# A helical minibinder on a c-type cytochrome, in questions and answers

The target is a c-type cytochrome from Pseudomonadota, one of a family of electron carriers that hold heme through a Cys-X-X-Cys-His motif. The sequence shown may be one domain of a longer protein.

Target sequence: MPQMTFPGRIRKPMAAGAALLALCTGALGADAEAGRSRYMLCASCHGGDGRSTVMPQYPKIAGQNAAYTVSALKAYKEGRRGGTFAALMAETAKSLSEEDMSNLAAYIATLDSK

The site spans the target helix from Arg36 to Cys45, a second helical stretch from Thr84 to Ser95, and loop residues between them, including Gly48, Thr53, Val54, Met55 and Tyr58. Much of this surface is nonpolar, with Arg38 and Glu91 adding charge.

The binder is a 66-residue helical minibinder. Its helices 2 and 3 make most of the contacts, and helix 4 adds one at target Met40.

Starting design: QNVIEEFEKLSDLGKQVAMIIMYQMKEIGDEEESKRMLRNLIRGYESYGSEEARKLAEFLEALLNQ

Predicted complex (target, then binder):
Amino acid sequence: MPQMTFPGRIRKPMAAGAALLALCTGALGADAEAGRSRYMLCASCHGGDGRSTVMPQYPKIAGQNAAYTVSALKAYKEGRRGGTFAALMAETAKSLSEEDMSNLAAYIATLDSK
Amino acid sequence: QNVIEEFEKLSDLGKQVAMIIMYQMKEIGDEEESKRMLRNLIRGYESYGSEEARKLAEFLEALLNQ
């Protein structure tokens, strides 16, 4: 029974699988670098780090789930979300394409929530 | 410094940011609270680390001193 070469010492095929997955996901993924470029708009209220908000009434957004961020930005832009500063967020979201929203959401998700 | 001249130096993104800030000032209404916000934003954009943020800080200084 000398086939104890399992395994731990053999080249792991996982590297090949990971490379294939990276190629498949790269064509459709949101672009966090493009999101970082546009984030200067969000920083006017939420801070450059997404936590040092300009006023205490503004929520921290650092590390927020990307799907939630996209849904929230769409809702503000379409006038479907209320609240104390909904008009301000709607005006902020007015110029954002869906691509911009996806890219921003990807970037915001990378920010340290603390 | 001339507020209009500083605004015109901003990129399209910088102009969008400036307009959101001015909208914010209008929604706040209170002069002293608006000035406090501008001072906070100037410090934030001066430390942001991009050329466009620095230009935006200069515009906000012109606006503060108006």
């Amino acid at each position: 029974m000398p086939q104890m070469t399992f395994p731990g010492r053999i080249r792991k095929p996982m590297a090949a699988g990971a490379a294939l997955l990276a190629l498949c996901t790269g064509a459709l993924g949101a672009d966090a670098e493009a999101g970082r470029s546009r984030y200067m708009l969000c920083a006017s209220c939420h801070g450059g780090d997404g936590r040092s908000t300009v006023m205490p009434q503004y929520p921290k957004i650092a590390g927020q789930n990307a799907a939630y961020t996209v849904s929230a930005l769409k809702a503000y832009k379409e006038g479907r979300r209320g609240g104390t500063f909904a008009a301000l967020m709607a005006e902020t979201a007015k110029s954002l394409s869906e691509e911009d929203m996806s890219n921003l959401a990807a970037y915001i998700a990378t920010l340290d929530s603390k | 410094q001339n507020v209009i001249e500083e605004f015109e130096k901003l990129s399209d993104l910088g102009k969008q940011v400036a307009m959101i800030i001015m909208y914010q000032m209008k929604e706040i209404g209170d002069e002293e609270e608006s000035k406090r916000m501008l001072r906070n934003l100037i410090r934030g954009y001066e430390s942001y680390g991009s050329e466009e943020a620095r230009k935006l800080a200069e515009f906000l200084e012109a606006l503060l001193n108006q």

Both the structures and the effects on binding described here are computed, and no experiment has tested them.

## Target Met40 and the Glu91 to Ser95 helix

Problem: Tell me if asparagine in place of Tyr45, on the binder's helix 3, compromises binding.

Solution: Yes, binding is predicted to be badly compromised, and the starting design remains the best design so far. The side chain of Tyr45 hydrogen-bonds to the backbone of target Met40 and Ser44 and packs against Met40 and Ala43. The model finds no reliable placement for Asn45. A likely reason is that asparagine is polar but has no aromatic ring to cover Met40.

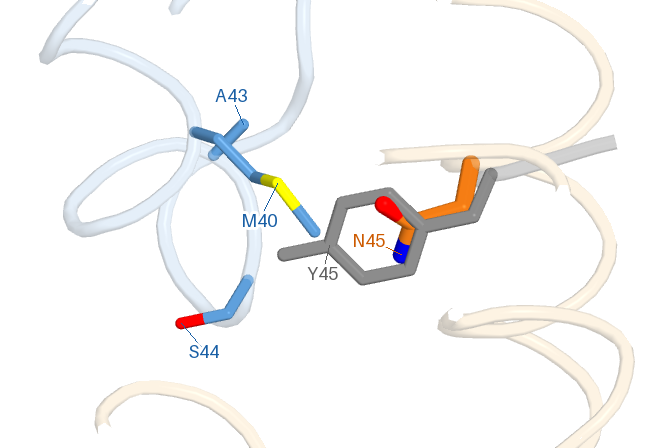
Asparagine in place of binder Tyr45, near target Met40, Ala43 and Ser44, with the old side chain in gray, the new one in orange and the target's residues in blue. These views use one predicted model apiece and draw its polar contacts as dashes; the text goes by what most predictions agree on, which may be fewer bonds.

Problem: I'd welcome your opinion on whether a double mutant, with tryptophan in place of Gln16 and asparagine in place of Ile20, pushes the affinity of the binder up or down. Both residues are on helix 2.

Solution: Down, and by a wide margin, according to the prediction; the mutant is dropped. Gln16 hydrogen-bonds to target Ser95, while Ile20 packs on Glu91 and Thr92. Neither new side chain can be placed with confidence. Asparagine probably gives up nonpolar contact at position 20, but the pair cannot show which change does the harm.

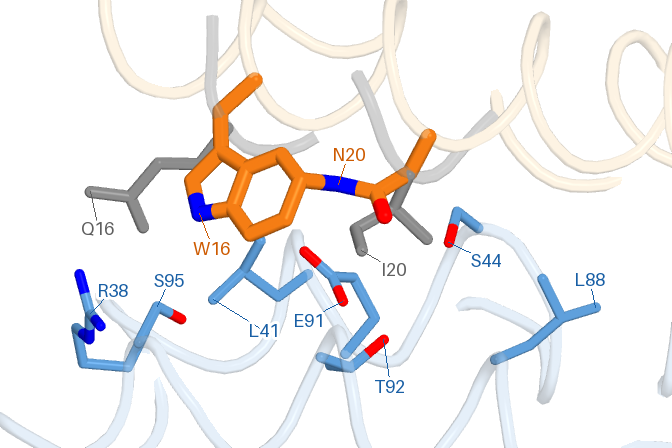
Tryptophan in place of binder Gln16 and asparagine in place of Ile20, near target Glu91, Thr92 and Ser95.

Problem: Briefly: aspartate in place of Tyr48, on helix 3, and binding?

Solution: Impairs it, the model predicts, so the best design so far is unchanged. Tyr48 packs on target Met40 and Gly48 and hydrogen-bonds to the backbone of Met40. Asp48 has no lasting contact with the target, and neighboring Tyr45 loses its own contacts with Met40 and Ala43. Aspartate is small and charged, which presumably suits the nonpolar Met40 poorly.

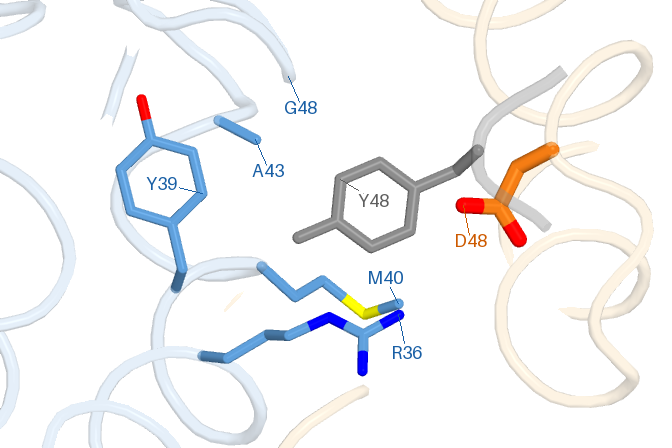
Aspartate in place of binder Tyr48, near target Met40 and Gly48.

Problem: Tell me if leucine in place of Tyr45 compromises binding.

Solution: Yes, severely, by the model's estimate, and tyrosine stays. Leucine is nonpolar, as the surroundings at Met40 and Ala43 might seem to invite, yet its position in the model is uncertain. It cannot make the side-chain hydrogen bonds that Tyr45 makes to the backbone of Met40 and Ser44, and this probably matters. Asparagine lacks the ring and leucine lacks the hydroxyl as well as the ring.

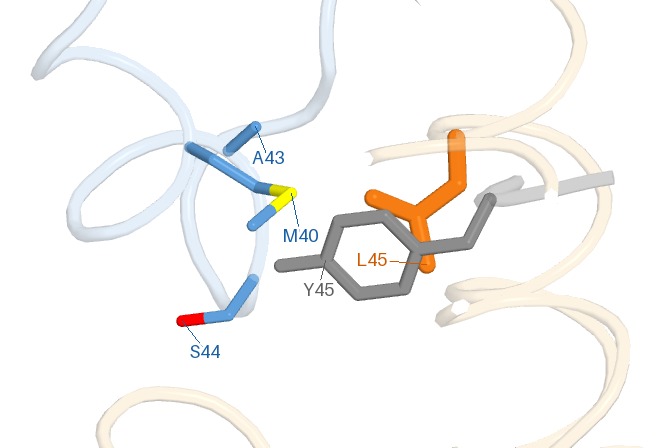
Leucine in place of binder Tyr45, near target Met40, Ala43 and Ser44.

## Target Arg38, Ser44 and Val54

Problem: I'd welcome your opinion on whether arginine in place of Leu13, on helix 2, pushes the affinity of the binder up or down.

Solution: Down, in the prediction, and the mutant is not kept. Leu13 packs on target Arg38 and Met40. Arg13 instead brings a second positive charge close to Arg38, and repulsion between the two is the likely cost. Binder Tyr45 also loses its contact with Ala43.

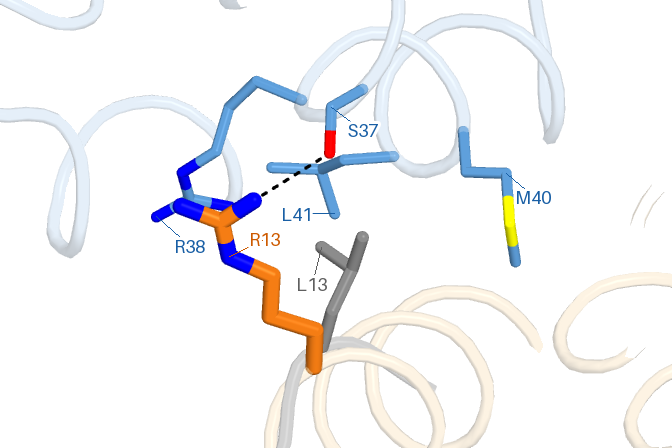
Arginine in place of binder Leu13, near target Arg38 and Met40.

Problem: Briefly: leucine in place of both Ile21, on helix 2, and Glu52, on helix 4, and binding?

Solution: Impairs it heavily, as predicted, so neither change is carried forward. Ile21 packs on target Ser44 and Glu52 on Met40. The model is unsure where either leucine goes. Because the changes come together, the loss cannot be assigned to one of them, and the contacts do not explain it.

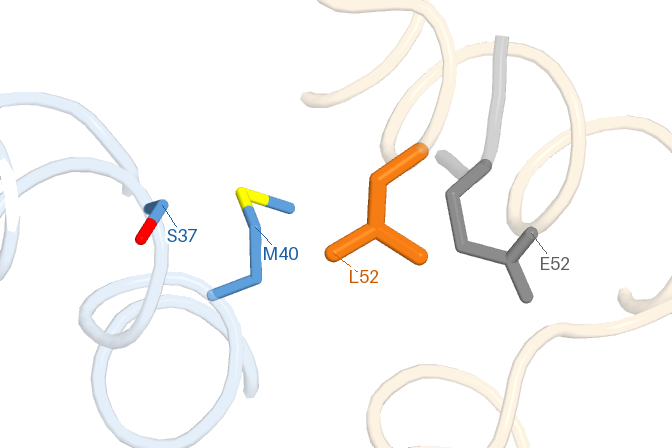
Leucine in place of binder Glu52, near target Ser37 and Met40.

Problem: Tell me if serine in place of Leu13 compromises binding.

Solution: Yes, binding is predicted to be compromised, and Leu13 remains. Serine makes no stable contact with the target, so the packing on Arg38 and Met40 goes. Tyr45 loses Ala43, and Tyr48 loses its hydrogen bond to the backbone of Met40. Serine carries no charge, so repulsion cannot be the whole story at this position; lost nonpolar bulk probably counts too.

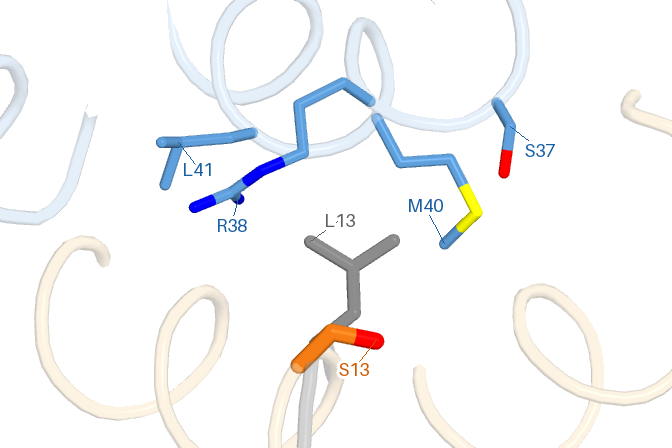
Serine in place of binder Leu13, near target Arg38 and Met40.

Problem: I'd welcome your opinion on whether phenylalanine in place of Met37, on helix 3, pushes the affinity of the binder up or down.

Solution: Down, and far down, in the model's estimate; the best design so far keeps its methionine. Met37 packs on target Val54. Phenylalanine is also nonpolar, but the model cannot settle its position. Perhaps the rigid ring fits less well than methionine's flexible chain, though the contacts alone do not establish this.

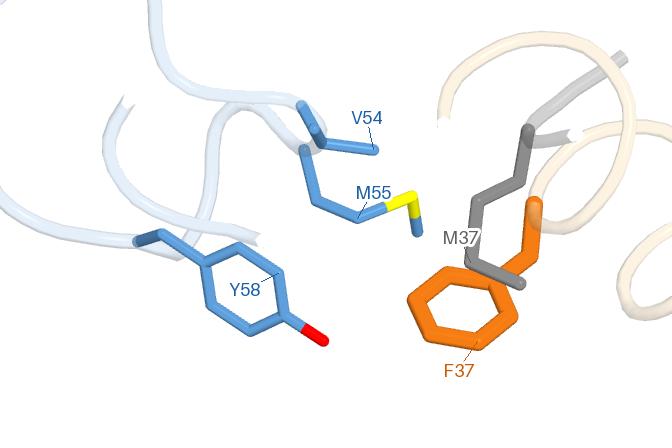
Phenylalanine in place of binder Met37, near target Val54, Met55 and Tyr58.

## The Thr53 loop, and Met40 again

Problem: Briefly: lysine in place of Asn40, on helix 3, and binding?

Solution: Improves it, according to the prediction, and this mutant becomes the best design so far. Asn40 has only a marginal contact with target Val54. The side chain of Lys40 hydrogen-bonds to the backbone of Thr53 and packs on Val54. Lysine's longer chain, with its charged end, plausibly allows both.

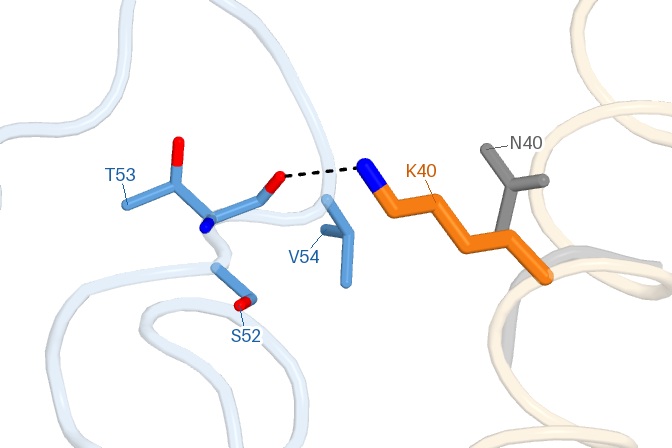
Lysine in place of binder Asn40, near target Thr53 and Val54.

Problem: Tell me if a double mutant of the Lys40 design, with proline in place of Tyr23 on helix 2 and phenylalanine in place of Tyr48, compromises binding.

Solution: Yes, it is predicted to bind less well, and both tyrosines stay. Tyr23 packs on target Leu88; Pro23 makes no lasting contact, and nearby Ile20 loses Glu91. Phe48 packs on Tyr39 and Met40, and its backbone hydrogen-bonds to Arg36, but the side-chain hydrogen bond to Met40 is gone. Proline tends to disturb helices, which may contribute, though the two effects are not separated.

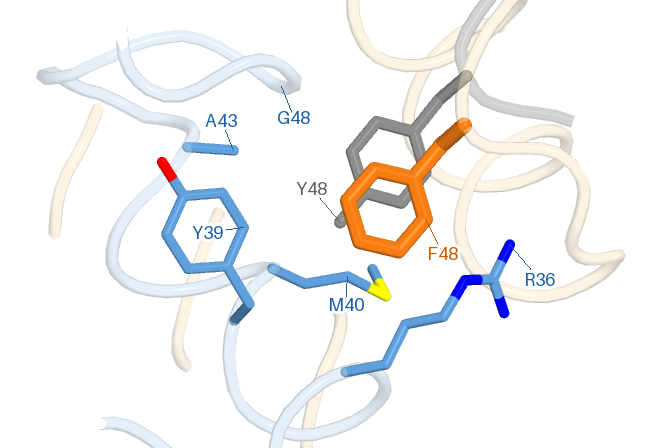
Phenylalanine in place of binder Tyr48, near target Arg36, Tyr39 and Met40.

Problem: I'd welcome your opinion on whether phenylalanine in place of Ile21, together with tryptophan in place of Tyr48, pushes the affinity of the binder up or down.

Solution: Down, by prediction, so the Lys40 design stands. Phe21 fails to keep Ile21's contact with target Ser44. Trp48 packs on Arg36, Tyr39, Met40 and Ala43, its backbone hydrogen-bonds to Arg36, and binder Met37 gains Met55. More contacts at position 48 therefore do not rescue the pair. Tryptophan lacks tyrosine's hydroxyl, a possible factor, but the change at Ile21 may be to blame instead.

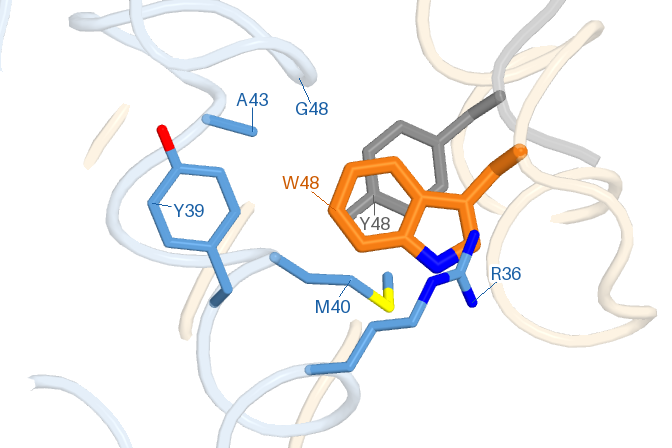
Tryptophan in place of binder Tyr48, near target Arg36, Tyr39, Met40 and Ala43.

Problem: Briefly: arginine in place of Gly14, on helix 2, with phenylalanine in place of Tyr48, and binding?

Solution: Impairs it greatly, the model predicts, and the mutant is set aside. Arg14 makes only a slight contact with target Met40, just as Gly14 does. Phe48 gives up the side-chain hydrogen bond to Met40 but packs on Arg36, Tyr39 and Met40, with a backbone hydrogen bond to Arg36. Binder Ala53 even gains Met40. These contacts do not explain so large a loss.

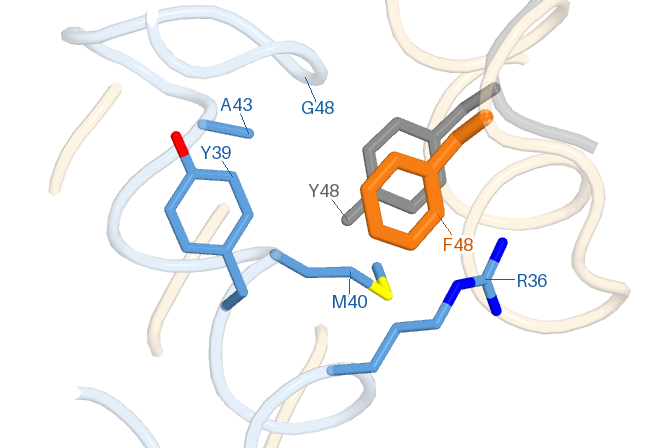
Phenylalanine in place of binder Tyr48, in the mutant that also changes Gly14, near target Arg36, Tyr39 and Met40.

Problem: Tell me if alanine in place of Lys40 compromises binding.

Solution: Yes, binding is expected to weaken, and lysine stays. Ala40 loses both the hydrogen bond to the backbone of target Thr53 and the packing on Val54. Its side chain is probably too short to reach either. As a single change, this supports a real role for Lys40 within the model.

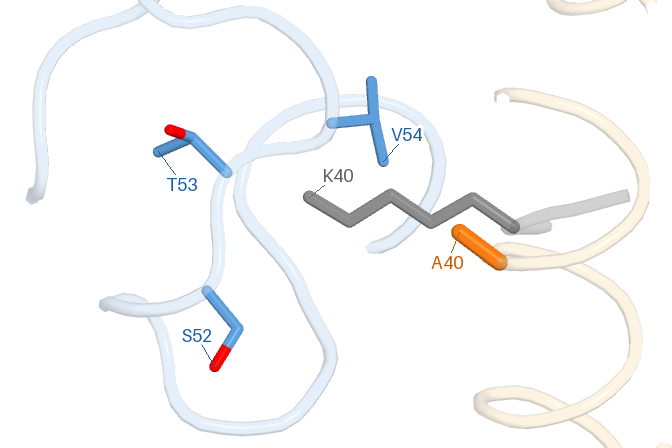
Alanine in place of binder Lys40, near target Thr53 and Val54.

## Target Met40 to Ser44, and helix 2 along Leu41 and Leu88

Problem: I'd welcome your opinion on whether arginine in place of Tyr45 pushes the affinity of the binder up or down.

Solution: Down, steeply, in the prediction; Tyr45 is retained. Arg45 holds no stable contact with the target. Binder Tyr48 picks up Ala43 but loses its hydrogen bond to the backbone of Met40. Arginine is long and can hydrogen-bond, but it is charged and has no aromatic ring, which probably suits this nonpolar patch badly.

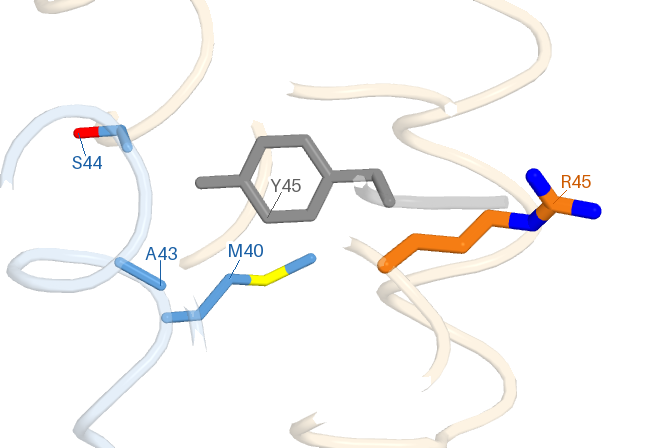
Arginine in place of binder Tyr45, near target Met40, Ala43 and Ser44.

Problem: Briefly: leucine in place of Val17 and phenylalanine in place of Ile20, both on helix 2, and binding?

Solution: Impairs it strongly, by the model's reckoning, so both residues stay as they are. Val17 packs on target Met40 and Leu41, and Ile20 on Glu91. Neither replacement has a dependable position in the model. Both are larger, so crowding is possible, but the pair does not reveal which one matters.

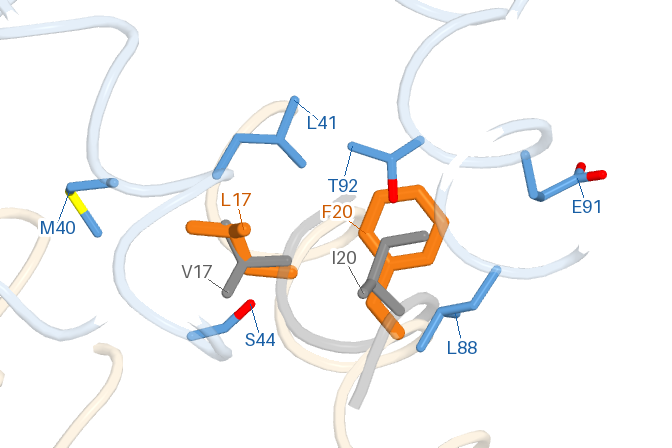
Phenylalanine in place of binder Ile20 and leucine in place of Val17, near target Met40, Leu41 and Glu91.

Problem: Tell me if leucine in place of Met22, with methionine in place of Glu27, compromises binding. Both are on helix 2.

Solution: It doesn't; the prediction is that it strengthens binding, and this mutant becomes the best design so far. Position 22 has no lasting contact with the target before or after. Glu27 has none either, whereas Met27 packs on Phe85 and Leu88. Swapping a charge for a nonpolar chain beside these residues is a plausible reason, though the changes are not tested apart.

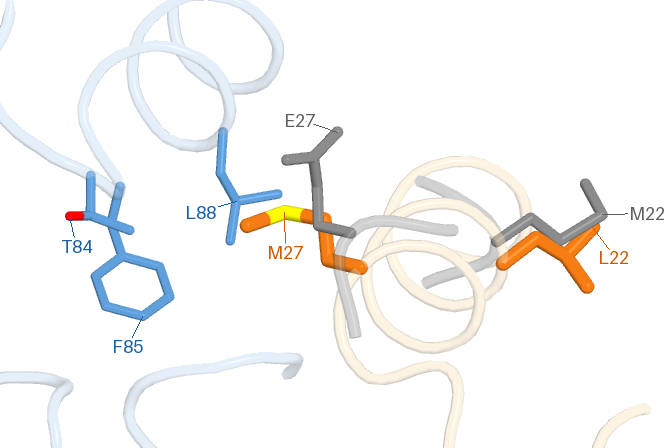
Methionine in place of binder Glu27 and leucine in place of Met22, near target Thr84, Phe85 and Leu88.

Problem: I'd welcome your opinion on whether lysine in place of Glu8, on helix 1, pushes the affinity of the binder up or down.

Solution: Neither direction, it seems from the prediction, and the change is not carried forward. Neither Glu8 nor Lys8 has a stable contact with the target. Even a reversal of charge appears to matter little here, probably because the position lies away from the interface.

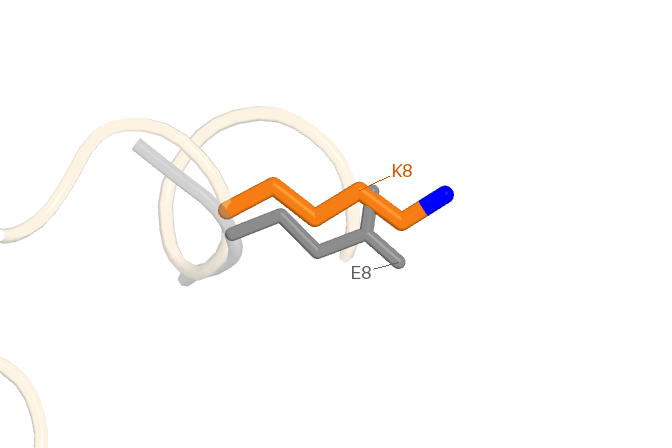
Lysine in place of binder Glu8, with no target residue close enough to be drawn.

Problem: Briefly: threonine in place of Val17 and binding?

Solution: Improves it, the model predicts, and the mutant becomes the best design so far. Val17 packs on target Met40 and Leu41; Thr17 keeps only Leu41. Threonine is close to valine in size but more polar. The listed contacts shrink, so they do not explain the gain.

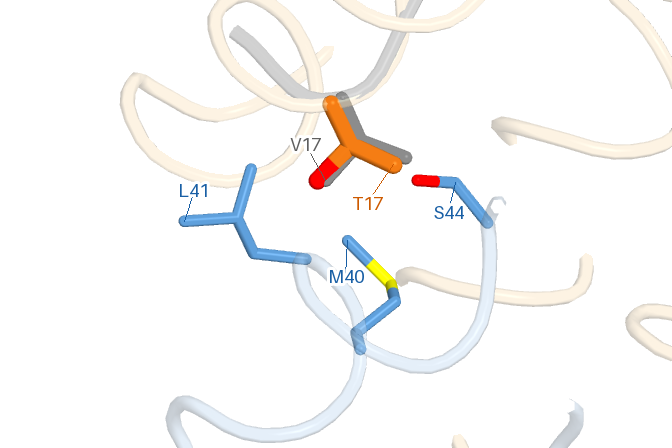
Threonine in place of binder Val17, near target Met40, Leu41 and Ser44.

## The final interface

The last mutant is the best overall. It carries Thr17, Leu22, Met27 and Lys40, and is predicted to bind far better than the starting design.

Final design: QNVIEEFEKLSDLGKQTAMIILYQMKMIGDEEESKRMLRKLIRGYESYGSEEARKLAEFLEALLNQ

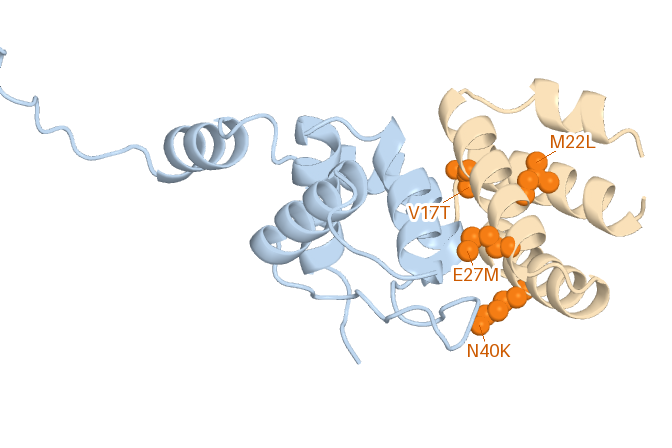
The whole final complex, with the target in pale blue, the binder in pale orange and the side chains that differ from the start as orange spheres.

## What this target wants from a binder

The predictions favor a tyrosine at binder position 45, facing target Met40, Ala43 and Ser44. Asparagine, leucine and arginine each fare much worse there, so ring and hydroxyl seem to be needed together. Tyrosine also looks best at position 48. Aspartate alone weakens the prediction, while phenylalanine and tryptophan were tried only alongside other changes, so the case against them is less certain.

Beside target Arg38 and Met40, position 13 favors a nonpolar side chain such as leucine; a positive charge or a small polar residue is best avoided. Against Val54, methionine is preferred to phenylalanine at position 37. Next to it, position 40 favors lysine, which reaches the backbone of Thr53 where alanine does not.

Along helix 2, a nonpolar residue at position 27 probably suits Leu88 and its neighbors, although Met27 arrived together with Leu22. Threonine is favored over valine at position 17, for reasons the contacts leave open. Changes at Gln16, Ile20, Ile21, Tyr23 and Glu52 appeared only in losing pairs, so keeping those residues is the cautious choice rather than a proven need.